Editing an antibody Fv against a PepSY domain-containing protein

The target is a PepSY domain-containing protein from Betaproteobacteria, possibly a single domain of it: MNVFAKLLCATLLVASNLAWANLTRDDAAAVAQRASGGRVLSVEKSESSSQPVWRVKVVTAAGEVRVIQVDVATGQVR

The starting design is an antibody Fv: VH: QVQLQESGPGLVKPSQTLSLTCSFSGFSFSSKLYGVGWIRQPSGKGLEWLAHINSRGGTSYNPSLKSRLTISKDTSKNQVSLKITSVTAADTAVYFCARIYIGLNDFDSWGQGTLVTVSS VL: DIQMTQSTSSLSASVGDRVTITCRASQSISDYLNWYQQKPGKAVKLLIYWASKLGSGVPSRFSGSGSGTDYTLTISSLQQEDFATYFCQQGYSSTFTFGQGTKLEIK

Computed backbone of the complex, before any changes:
Amino acid sequence: MNVFAKLLCATLLVASNLAWANLTRDDAAAVAQRASGGRVLSVEKSESSSQPVWRVKVVTAAGEVRVIQVDVATGQVR
Amino acid sequence: QVQLQESGPGLVKPSQTLSLTCSFSGFSFSSKLYGVGWIRQPSGKGLEWLAHINSRGGTSYNPSLKSRLTISKDTSKNQVSLKITSVTAADTAVYFCARIYIGLNDFDSWGQGTLVTVSS
Amino acid sequence: DIQMTQSTSSLSASVGDRVTITCRASQSISDYLNWYQQKPGKAVKLLIYWASKLGSGVPSRFSGSGSGTDYTLTISSLQQEDFATYFCQQGYSSTFTFGQGTKLEIK
């Protein structure tokens, strides 16, 4: 394998990592449902900060309505 | 049914590279919600997280071991590999692979583990 | 790194007992606390995730509670099959860590 081919393979691997896709609306809903055990009512994306979040509104088994924030990049829950 | 199975060499000599493979079924990397990680346990000791890789190719490593670890995936084969370079007796352990639920970061399904002994 | 401390390394108990196992984090982990059961020769089993949620197929006698830095696993009525080692794990930071384990032994 020549130097050009090795550089192309390395570039493709780096490009794949750089194309790291954010969590979708459906991903965020799934995370929030698993964390709360509740039923998802709505999902909104908030980009007003340096760390965008999905704002997932759920109704818990106890009937409480909560907003669960899910990090768009990592899926971390608040 | 989610299943994971570790495959490894059993015995490795000091200074060599330890290569492990996790083959899994019942889920795939088409979902962004799952990844695969490696955890080890020396005999009679606790669990130590080593690394994980998510469906998007993002990797995370235990910083105390990062210079010796490489995790990679083969999405088409439903396989994840871990390499540990320059092994010593301290690397003797049972090695587990496990599915991680991304975001909540629990390991919700584990393989049975494979023993790796580092000995001359 | 966030240190996870299980102050009790070994417990003796009898079938039918209520057992409580504790786990303390060196800083707040915001409910990113998971509990696992390990028996010799068996795959490790997730019991509790997100501090209090029951893992798939886990009997309801297991429950999790706590917040911030202090977390608890409770077995409400101990069964013969529950004699095992129990680990807590935090998933809050970029470096996941486990407690040292609590071995639950038959009395």
């Amino acid at each position: 394998m020549n130097v050009f081919a090795k550089l192309l393979c390395a570039t493709l691997l780096v490009a794949s990592n750089l194309a790291w896709a954010n969590l979708t609306r459906d991903d965020a809903a799934a995370v929030a449902q698993r964390a709360s055990g509740g039923r998802v009512l709505s999902v909104e994306k908030s980009e007003s900060s340096s760390q965008p979040v999905w704002r997932v509104k759920v109704v818990t088994a106890a009937g409480e309505v909560r907003v669960i924030q899910v990090d768009v990049a990592t899926g971390q829950v608040r | 049914q989610v299943q994971l199975q570790e495959s490894g060499p059993g015995l490795v000599k000091p200074s060599q590279t330890l290569s492990l493979t996790c083959s899994f079924s019942g889920f795939s990397f088409s979902s962004k919600l799952y990844g695969v990680g490696w955890i080890r346990q020396p005999s009679g000791k606790g669990l130590e997280w080593l690394a994980h890789i998510n469906s998007r190719g993002g990797t995370s490593y235990n910083p105390s071991l990062k210079s010796r670890l490489t995790i990679s995936k083969d999405t088409s084969k439903n396989q994840v590999s871990l390499k540990i370079t320059s092994v010593t007796a301290a690397d003797t352990a049972v090695y587990f692979c496990a599915r991680i639920y991304i975001g909540l970061n629990d390991f919700d399904s584990w393989g049975q583990g494979t023993l790796v002994t580092v000995s001359s | 790194d966030i240190q996870m401390t299980q102050s009790t390394s070994s417990l003796s108990a009898s079938v039918g007992d209520r057992v409580t196992i504790t786990c303390r984090a060196s800083q707040s982990i915001s409910d990113y606390l998971n509990w696992y059961q390990q028996k010799p020769g068996k795959a490790v089993k997730l019991l509790i995730y997100w501090a209090s949620k029951l893992g798939s197929g886990v009997p309801s006698r297991f429950s999790g509670s706590g917040s911030g830095t202090d977390y608890t696993l409770t077995i409400s009525s101990l069964q013969q099959e529950d004699f095992a080692t129990y680990f807590c794990q935090q998933g809050y930071s970029s470096t996941f860590t486990f407690g040292q384990g609590t071995k639950l032994e038959i009395k």

All structures here are computed, so read every effect on binding as a prediction rather than a measurement. H: and L: mark the binder's heavy and light chains, and residues without a prefix belong to the target. Numbering is sequential along each chain.

At the start, H:Tyr101 and H:Leu104 in CDR-H3 rest against Val31 and Arg34 on a target helix. Arg34 also forms a salt bridge with H:Asp106 and touches the framework residue L:Tyr49. Along the helix, H:Lys32 and H:Leu33 meet Asp27, L:Trp50 meets Ala35, and L:Lys53 meets Ser36. CDR-H2 covers Trp20 and Ala21, while L:Tyr32 in CDR-L1 lies against Gln76 in a target loop and hydrogen-bonds to the Val77 backbone. Each variant is built from and compared with the best design so far, called the reference.

1. H:p.Tyr101Leu + L:p.Tyr49Asp + L:p.Lys53Ser is predicted to destabilize the complex strongly. No reliable pose emerges, so the new contacts are unknown. Removing both aromatic rings beside Arg34 may leave the helix poorly supported. The starting design remains the reference.

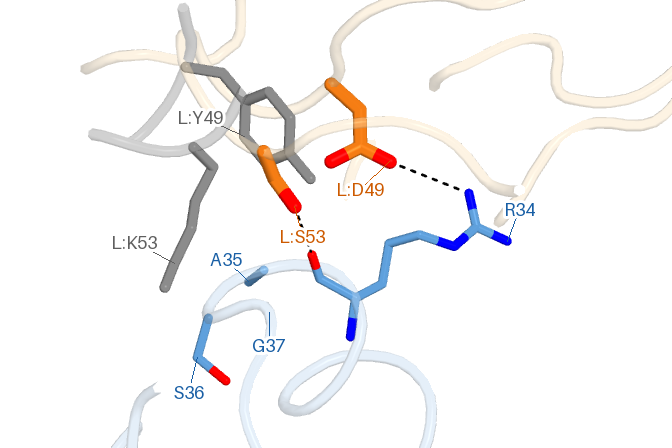
L:p.Lys53Ser + L:p.Tyr49Asp beside target Arg34 to Gly37, with old side chains gray, new ones orange and target residues blue. Throughout, dashed lines are the polar contacts of just the one model drawn; some don't hold up in repeat predictions, and the text doesn't count them.

2. For H:p.Lys32Thr + H:p.Leu33Arg + H:p.Gly57Tyr, the predicted effect is strongly negative. The edits replace the CDR-H1 side chains lying against Asp27 and add bulk at a CDR-H2 position that has no lasting contact. The binder cannot be placed with confidence, leaving the cause unresolved.

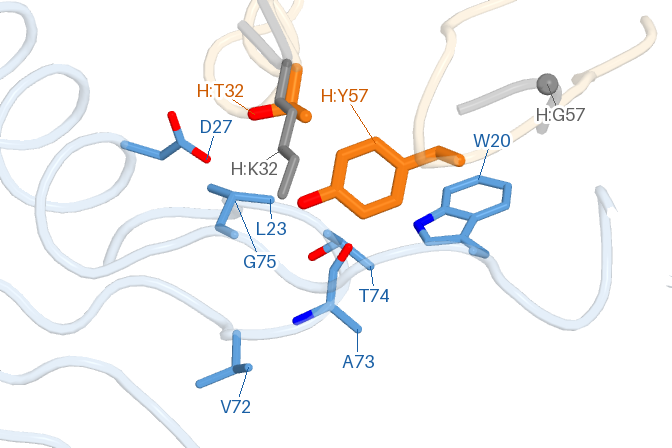
H:p.Gly57Tyr + H:p.Lys32Thr laid onto the reference pose, with target Trp20, Leu23, Asp27 and Val72 to Gly75.

3. H:p.Gly58Arg + H:p.Tyr101Phe + L:p.Lys53Gln is predicted to stabilize the complex and becomes the reference. H:Phe101 keeps the ring against Val31 and Arg34, H:Arg58 makes no lasting contact, and L:Gln53 only grazes the helix end. Dropping a hydroxyl beside nonpolar Val31 may make the ring easier to bury, but the contacts single out no edit.

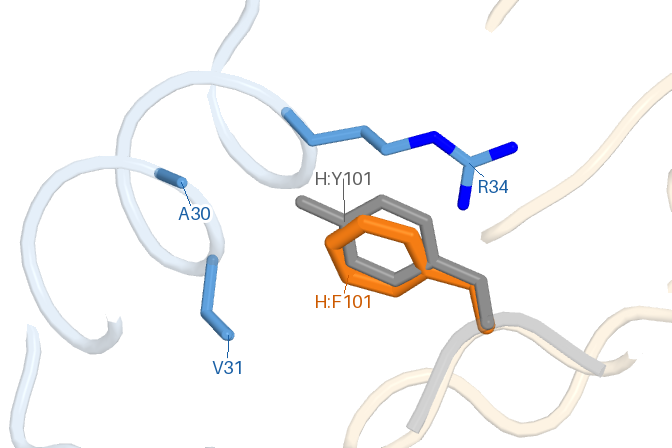
H:p.Tyr101Phe with target Ala30, Val31 and Arg34.

4. H:p.Arg56Lys + L:p.Tyr49Phe + L:p.Gln53Asp has a strongly negative predicted effect. H:Lys56 hydrogen-bonds to the Ala21 backbone but gives up arginine's packing against Trp20. L:Phe49 still meets Arg34, and L:Asp53 remains peripheral. H:Leu104 exchanges Arg34 for Val77 and new polar contacts appear elsewhere, so the contacts do not readily explain so large a loss.

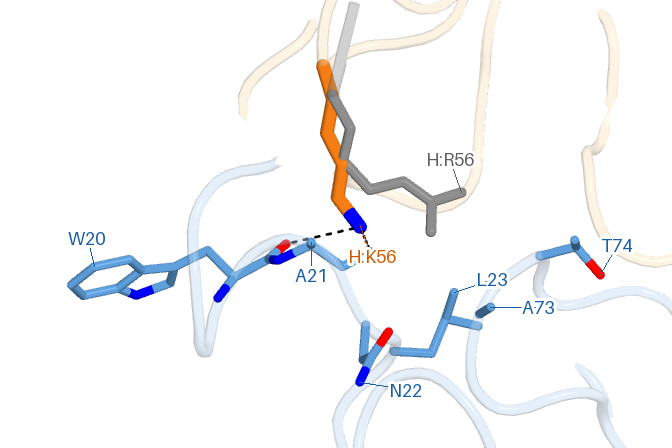
H:p.Arg56Lys with target Trp20 to Leu23, Ala73 and Thr74.

5. H:p.Phe101Tyr + H:p.Gly103Gln is predicted to destabilize the complex greatly, and no dependable pose results. The hydroxyl returns to the ring beside Val31, and a side chain is added where H:Gly103 skims the loop from Thr74 to Val77. Glutamine may not fit in that space.

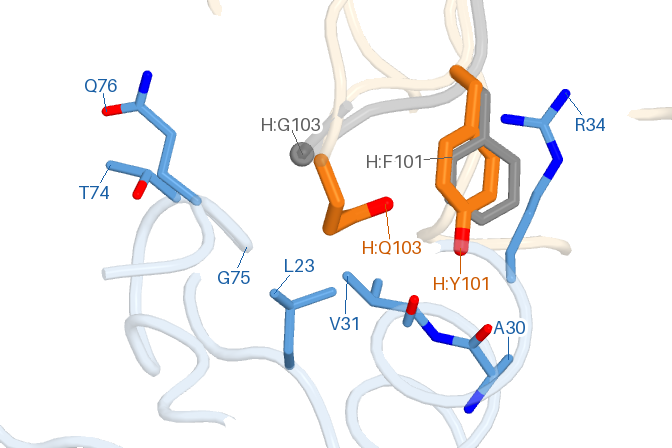
H:p.Gly103Gln + H:p.Phe101Tyr laid onto the reference pose, with target Val31, Arg34 and Thr74 to Gln76.

6. With H:p.Ile102Val + L:p.Tyr49Glu + L:p.Gln53Arg, the predicted effect is positive, and all three edits carry forward. L:Glu49 replaces packing against Arg34 with a salt bridge. L:Arg53 lies against Ala35 and Ser36 and hydrogen-bonds to the Ala35 backbone, while H:Val102 settles against Gly75. H:Lys32 also pairs with Asp27. Better charge matching is a plausible reason, as is arginine's ability to donate hydrogen bonds to free carbonyls at a helix end.

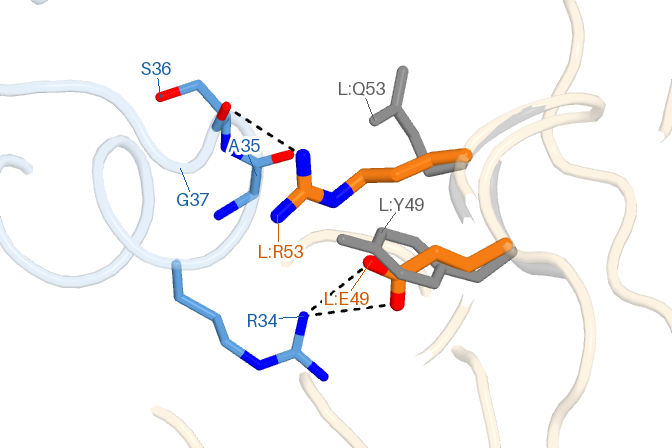
L:p.Gln53Arg + L:p.Tyr49Glu with target Arg34 to Gly37, the old binder laid onto the new pose.

7. H:p.Arg58Ala + H:p.Ser60Ala + L:p.Glu49Tyr is predicted to destabilize the complex. H:Ala58 gains contact with Trp20, and H:Ala60 stays off the target. L:Tyr49 touches Arg34 and bonds to its backbone but cannot pair with its charge. The H:Lys32 bridge to Asp27 also goes, suggesting that the new contacts do not repay the lost salt bridges.

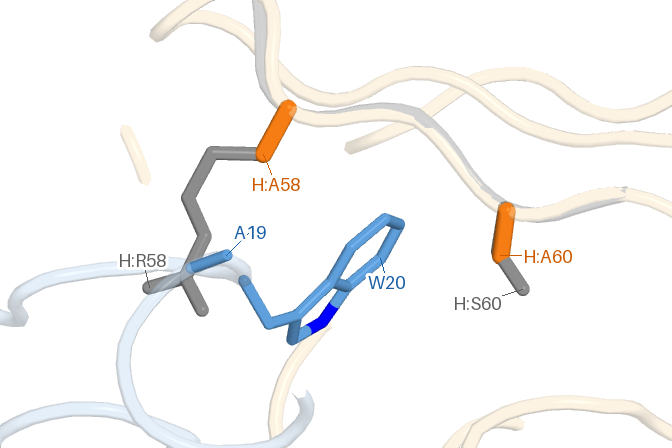
H:p.Arg58Ala + H:p.Ser60Ala with target Ala19 and Trp20, the old binder laid onto the new pose.

8. The predicted effect of H:p.Lys32Arg + L:p.Tyr32Asn is strongly negative. H:Arg32 reproduces lysine's contacts with Asn22 and Asp27. The small, polar L:Asn32, however, only brushes Gln76, losing tyrosine's packing and its bond to the Val77 backbone. H:Val102 also leaves Gly75, so a looser hold on this loop may be responsible.

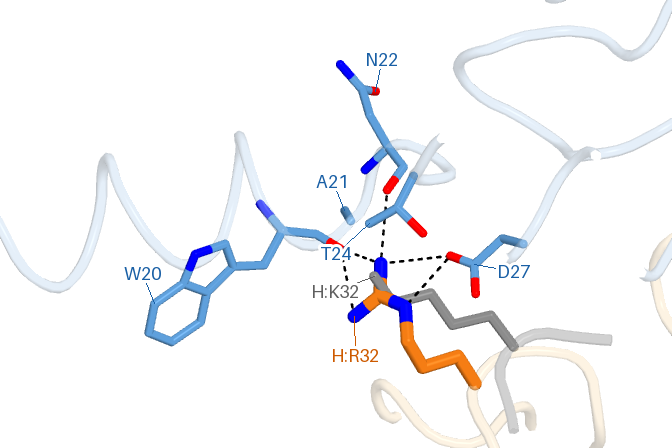
H:p.Lys32Arg with target Trp20 to Asn22, Thr24 and Asp27.

9. H:p.Arg58Gly + H:p.Phe101Tyr + L:p.Asp31Lys is predicted to destabilize the complex strongly. Neither H:58 nor L:31 holds the target before or after. H:Tyr101 keeps Val31 and Arg34 but loses the Ala35 contact that phenylalanine has in this reference, and H:Lys32 parts from Asp27. The hydroxyl may disturb how the heavy chain sits on the helix.

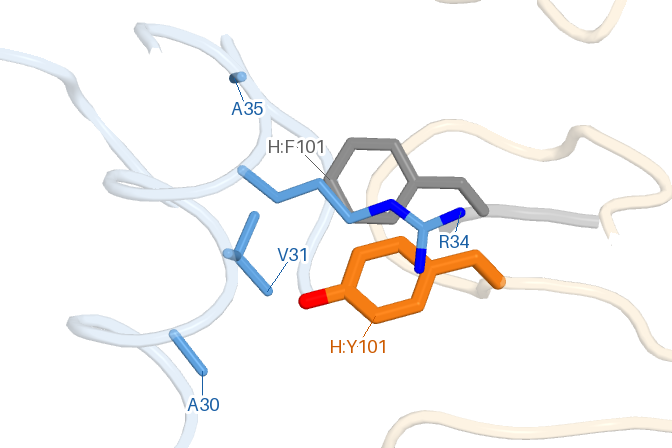
H:p.Phe101Tyr with target Ala30, Val31, Arg34 and Ala35.

10. For H:p.Val102Ala + L:p.Arg53Lys + L:p.Tyr92Glu, the predicted effect is about neutral, and the reference stands. H:Ala102 loosens the contact with Gly75. L:Lys53 still touches Ala35 but loses the backbone bond and sits near the like charge of Arg34. In CDR-L3, L:Glu92 grazes Gln76 much as tyrosine does. These losses are either minor or offset in ways the contacts do not show.

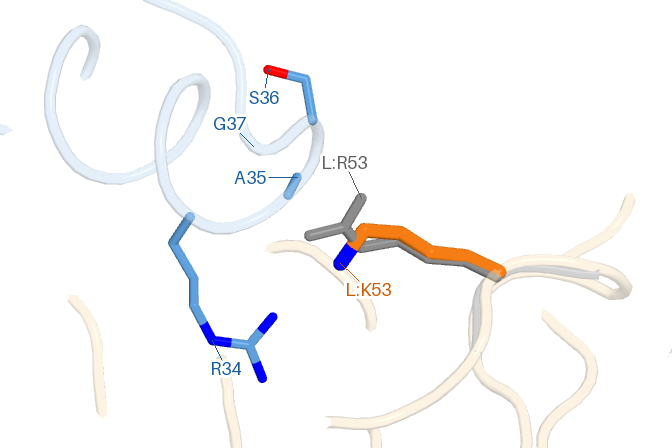
L:p.Arg53Lys with target Arg34 to Gly37.

11. H:p.Arg56Trp + H:p.Val102Asn + L:p.Tyr32Ser has a negative predicted effect. H:Trp56 trades hydrogen bonds to the Ala21 and Ala73 backbones for packing against Ala21, Leu23 and Thr74. H:Asn102 only skims Gly75, and L:Ser32 lets go of Gln76 and Val77. The added aromatic surface and a new bond from H:Asn105 to Gln76 apparently fail to compensate.

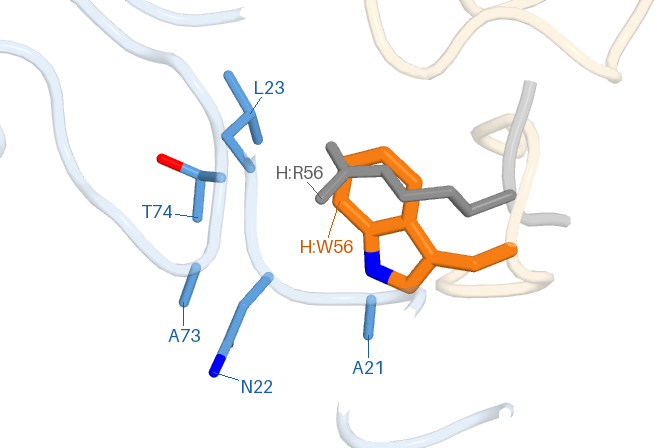
H:p.Arg56Trp with target Ala21 to Leu23, Ala73 and Thr74.

12. H:p.Gly103Met + L:p.Arg53Lys + L:p.Tyr92Asn is predicted to destabilize the complex severely, leaving no trustworthy pose. In the reference, H:Gly103 and Val77 hydrogen-bond backbone to backbone, a close approach that methionine could obstruct. Because L:Lys53 and a different edit at L:92 are tolerated in variant 10, the glycine replacement is the main suspect.

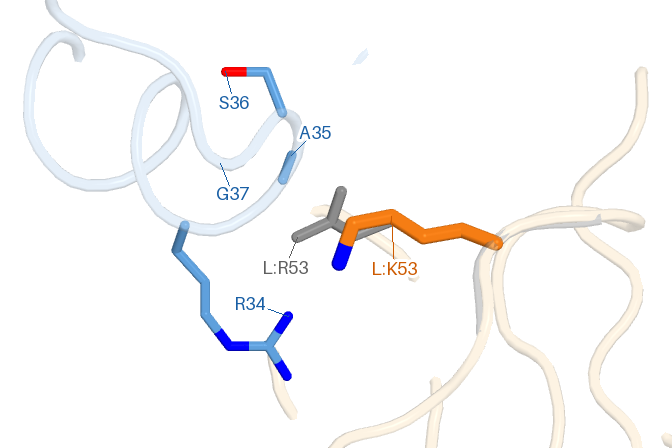
L:p.Arg53Lys laid onto the reference pose, with target Arg34 to Gly37.

13. With H:p.Lys32Arg + H:p.Phe101Tyr + L:p.Arg53Lys, the predicted effect is strongly negative. H:Arg32 preserves lysine's contacts, while L:Lys53 shifts the backbone bond from Ala35 to Arg34, close to a like charge. H:Tyr101 again loses Ala35, and CDR-H3 loses its Gly75 packing and Val77 backbone bond. The hydroxyl may thus affect the fit beyond its immediate neighbors.

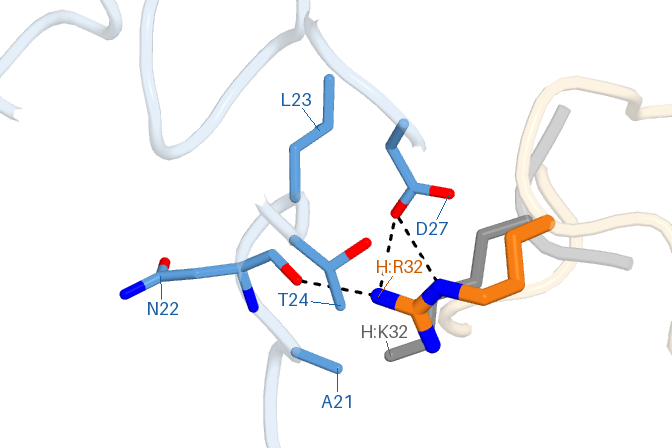
H:p.Lys32Arg with target Ala21 to Thr24 and Asp27, the old binder laid onto the new pose.

14. H:p.Phe101Tyr + L:p.Asp31Lys is predicted to destabilize the complex greatly. As in variant 9, the ring loses Ala35 and H:Lys32 loses Asp27, so these changes do not require an edit at H:58. Tyrosine is the likelier cause, although the charge reversal at L:31 could act without direct contact.

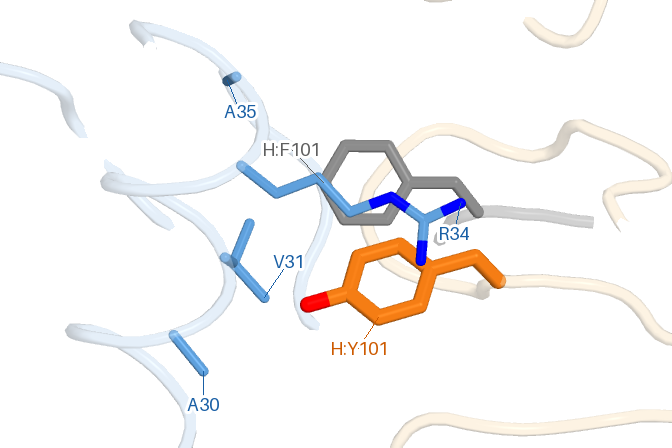
H:p.Phe101Tyr beside target Ala30, Val31, Arg34 and Ala35.

15. H:p.Val102His + H:p.Gly103Asn has a strongly negative predicted effect, and its pose is too uncertain to read. Both edits enlarge CDR-H3 where it meets Gly75 and Val77. Variants with glutamine, methionine and asparagine at H:103 all lack a reliable pose, which suggests a need for glycine's small size or backbone flexibility.

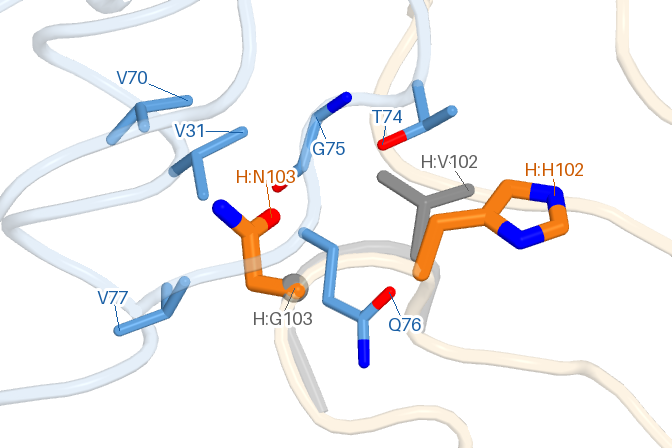
H:p.Gly103Asn + H:p.Val102His laid onto the reference pose, with target Val31, Val70 and Thr74 to Val77.

16. L:p.Tyr32Leu + L:p.Tyr92Asp is predicted to stabilize the complex and becomes the reference. L:Leu32 gives up Val77 but, unlike asparagine or serine, stays against Gln76. The backbone of L:Asp92 takes over from L:Gly91 in bonding to Gln76, H:Asn105 bonds to it too, and L:Trp50 reaches Ile68. A closer fit around Gln76 may outweigh tyrosine's lost hydrogen bond.

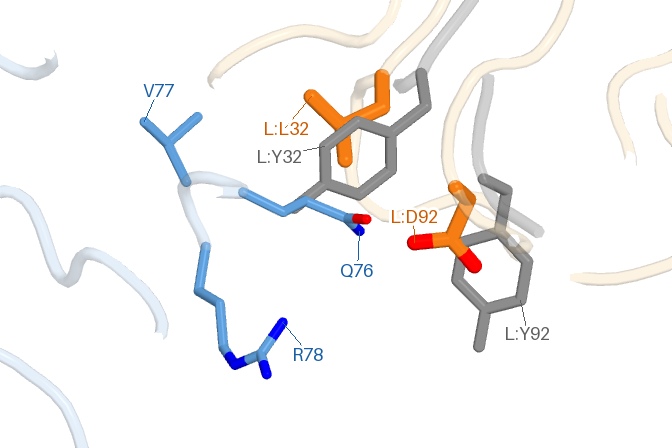
L:p.Tyr32Leu + L:p.Tyr92Asp with target Gln76, Val77 and Arg78.

17. The predicted effect of H:p.Arg58Lys + H:p.Phe101Met is strongly negative. H:58 keeps its charge and still has no lasting contact. H:Met101 touches Arg34 and Ala35 but misses Val31, and the H:Asp106 salt bridge to Arg34 disappears. A flexible side chain probably supports this patch less well than a flat ring.

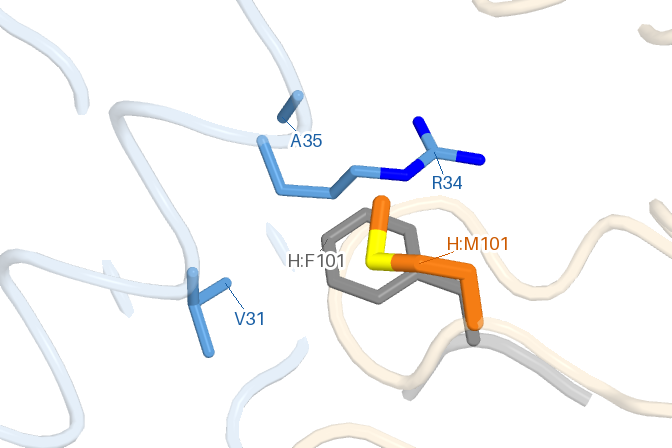
H:p.Phe101Met with target Val31, Arg34 and Ala35.

18. H:p.Lys32Gly + L:p.Leu32Ile + L:p.Gly91Arg is predicted to destabilize the complex. H:Gly32 offers Asp27 a backbone hydrogen bond in place of a salt bridge. H:Arg56 pairs with Asp27 instead but abandons its bonds to Ala21 and Ala73. L:Ile32 loses leucine's snug contact with Gln76, which L:Arg91 only brushes. Either rearrangement could contribute.

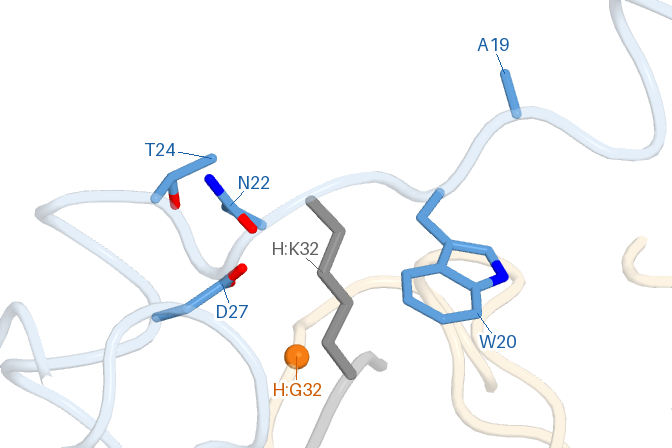
H:p.Lys32Gly with target Ala19, Trp20, Asn22, Thr24 and Asp27.

The best design overall is variant 16: VH: QVQLQESGPGLVKPSQTLSLTCSFSGFSFSSKLYGVGWIRQPSGKGLEWLAHINSRGRTSYNPSLKSRLTISKDTSKNQVSLKITSVTAADTAVYFCARIFVGLNDFDSWGQGTLVTVSS VL: DIQMTQSTSSLSASVGDRVTITCRASQSISDLLNWYQQKPGKAVKLLIEWASRLGSGVPSRFSGSGSGTDYTLTISSLQQEDFATYFCQQGDSSTFTFGQGTKLEIK

It carries H:p.Gly58Arg + H:p.Tyr101Phe + H:p.Ile102Val + L:p.Tyr32Leu + L:p.Tyr49Glu + L:p.Lys53Arg + L:p.Tyr92Asp. Its interface is modeled with confidence, and its predicted effect relative to the start is strongly positive.

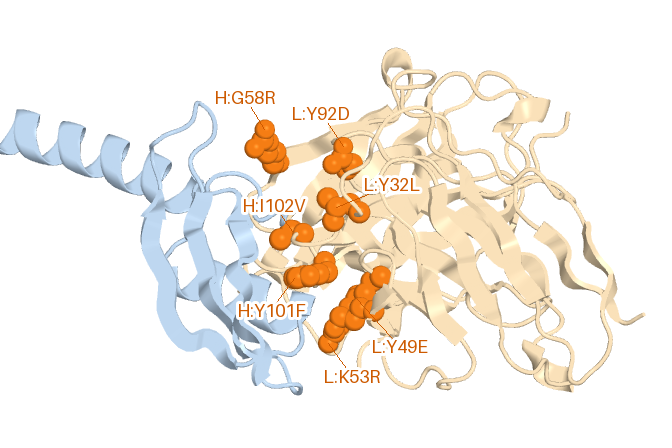
The whole final complex, with the target pale blue, the binder pale orange and side chains that differ from the start as orange spheres.

Because the edits come in groups, preferences at single positions are inferences. On the target helix, the predictions favor a nonpolar ring, H:Phe101, against Val31, Arg34 and Ala35, with the acidic H:Asp106, H:Asp108 and L:Glu49 around Arg34. They also favor a positive H:Lys32 opposite Asp27, and packing against Ala35 by H:Leu104, L:Trp50 and L:Arg53, the last adding a backbone hydrogen bond.

Along the target loop, they favor H:Val102 against Gly75, H:Gly103 bonded to the Val77 backbone, and H:Arg56 linking the backbones of Ala73 and the nearby Ala21. Gln76 is best served by nonpolar packing from L:Leu32 and hydrogen bonds from H:Asn105 and the L:Asp92 backbone. The predictions argue against tyrosine or methionine at H:101, larger residues at H:103, small polar residues at L:32, and giving up salt bridges to Arg34.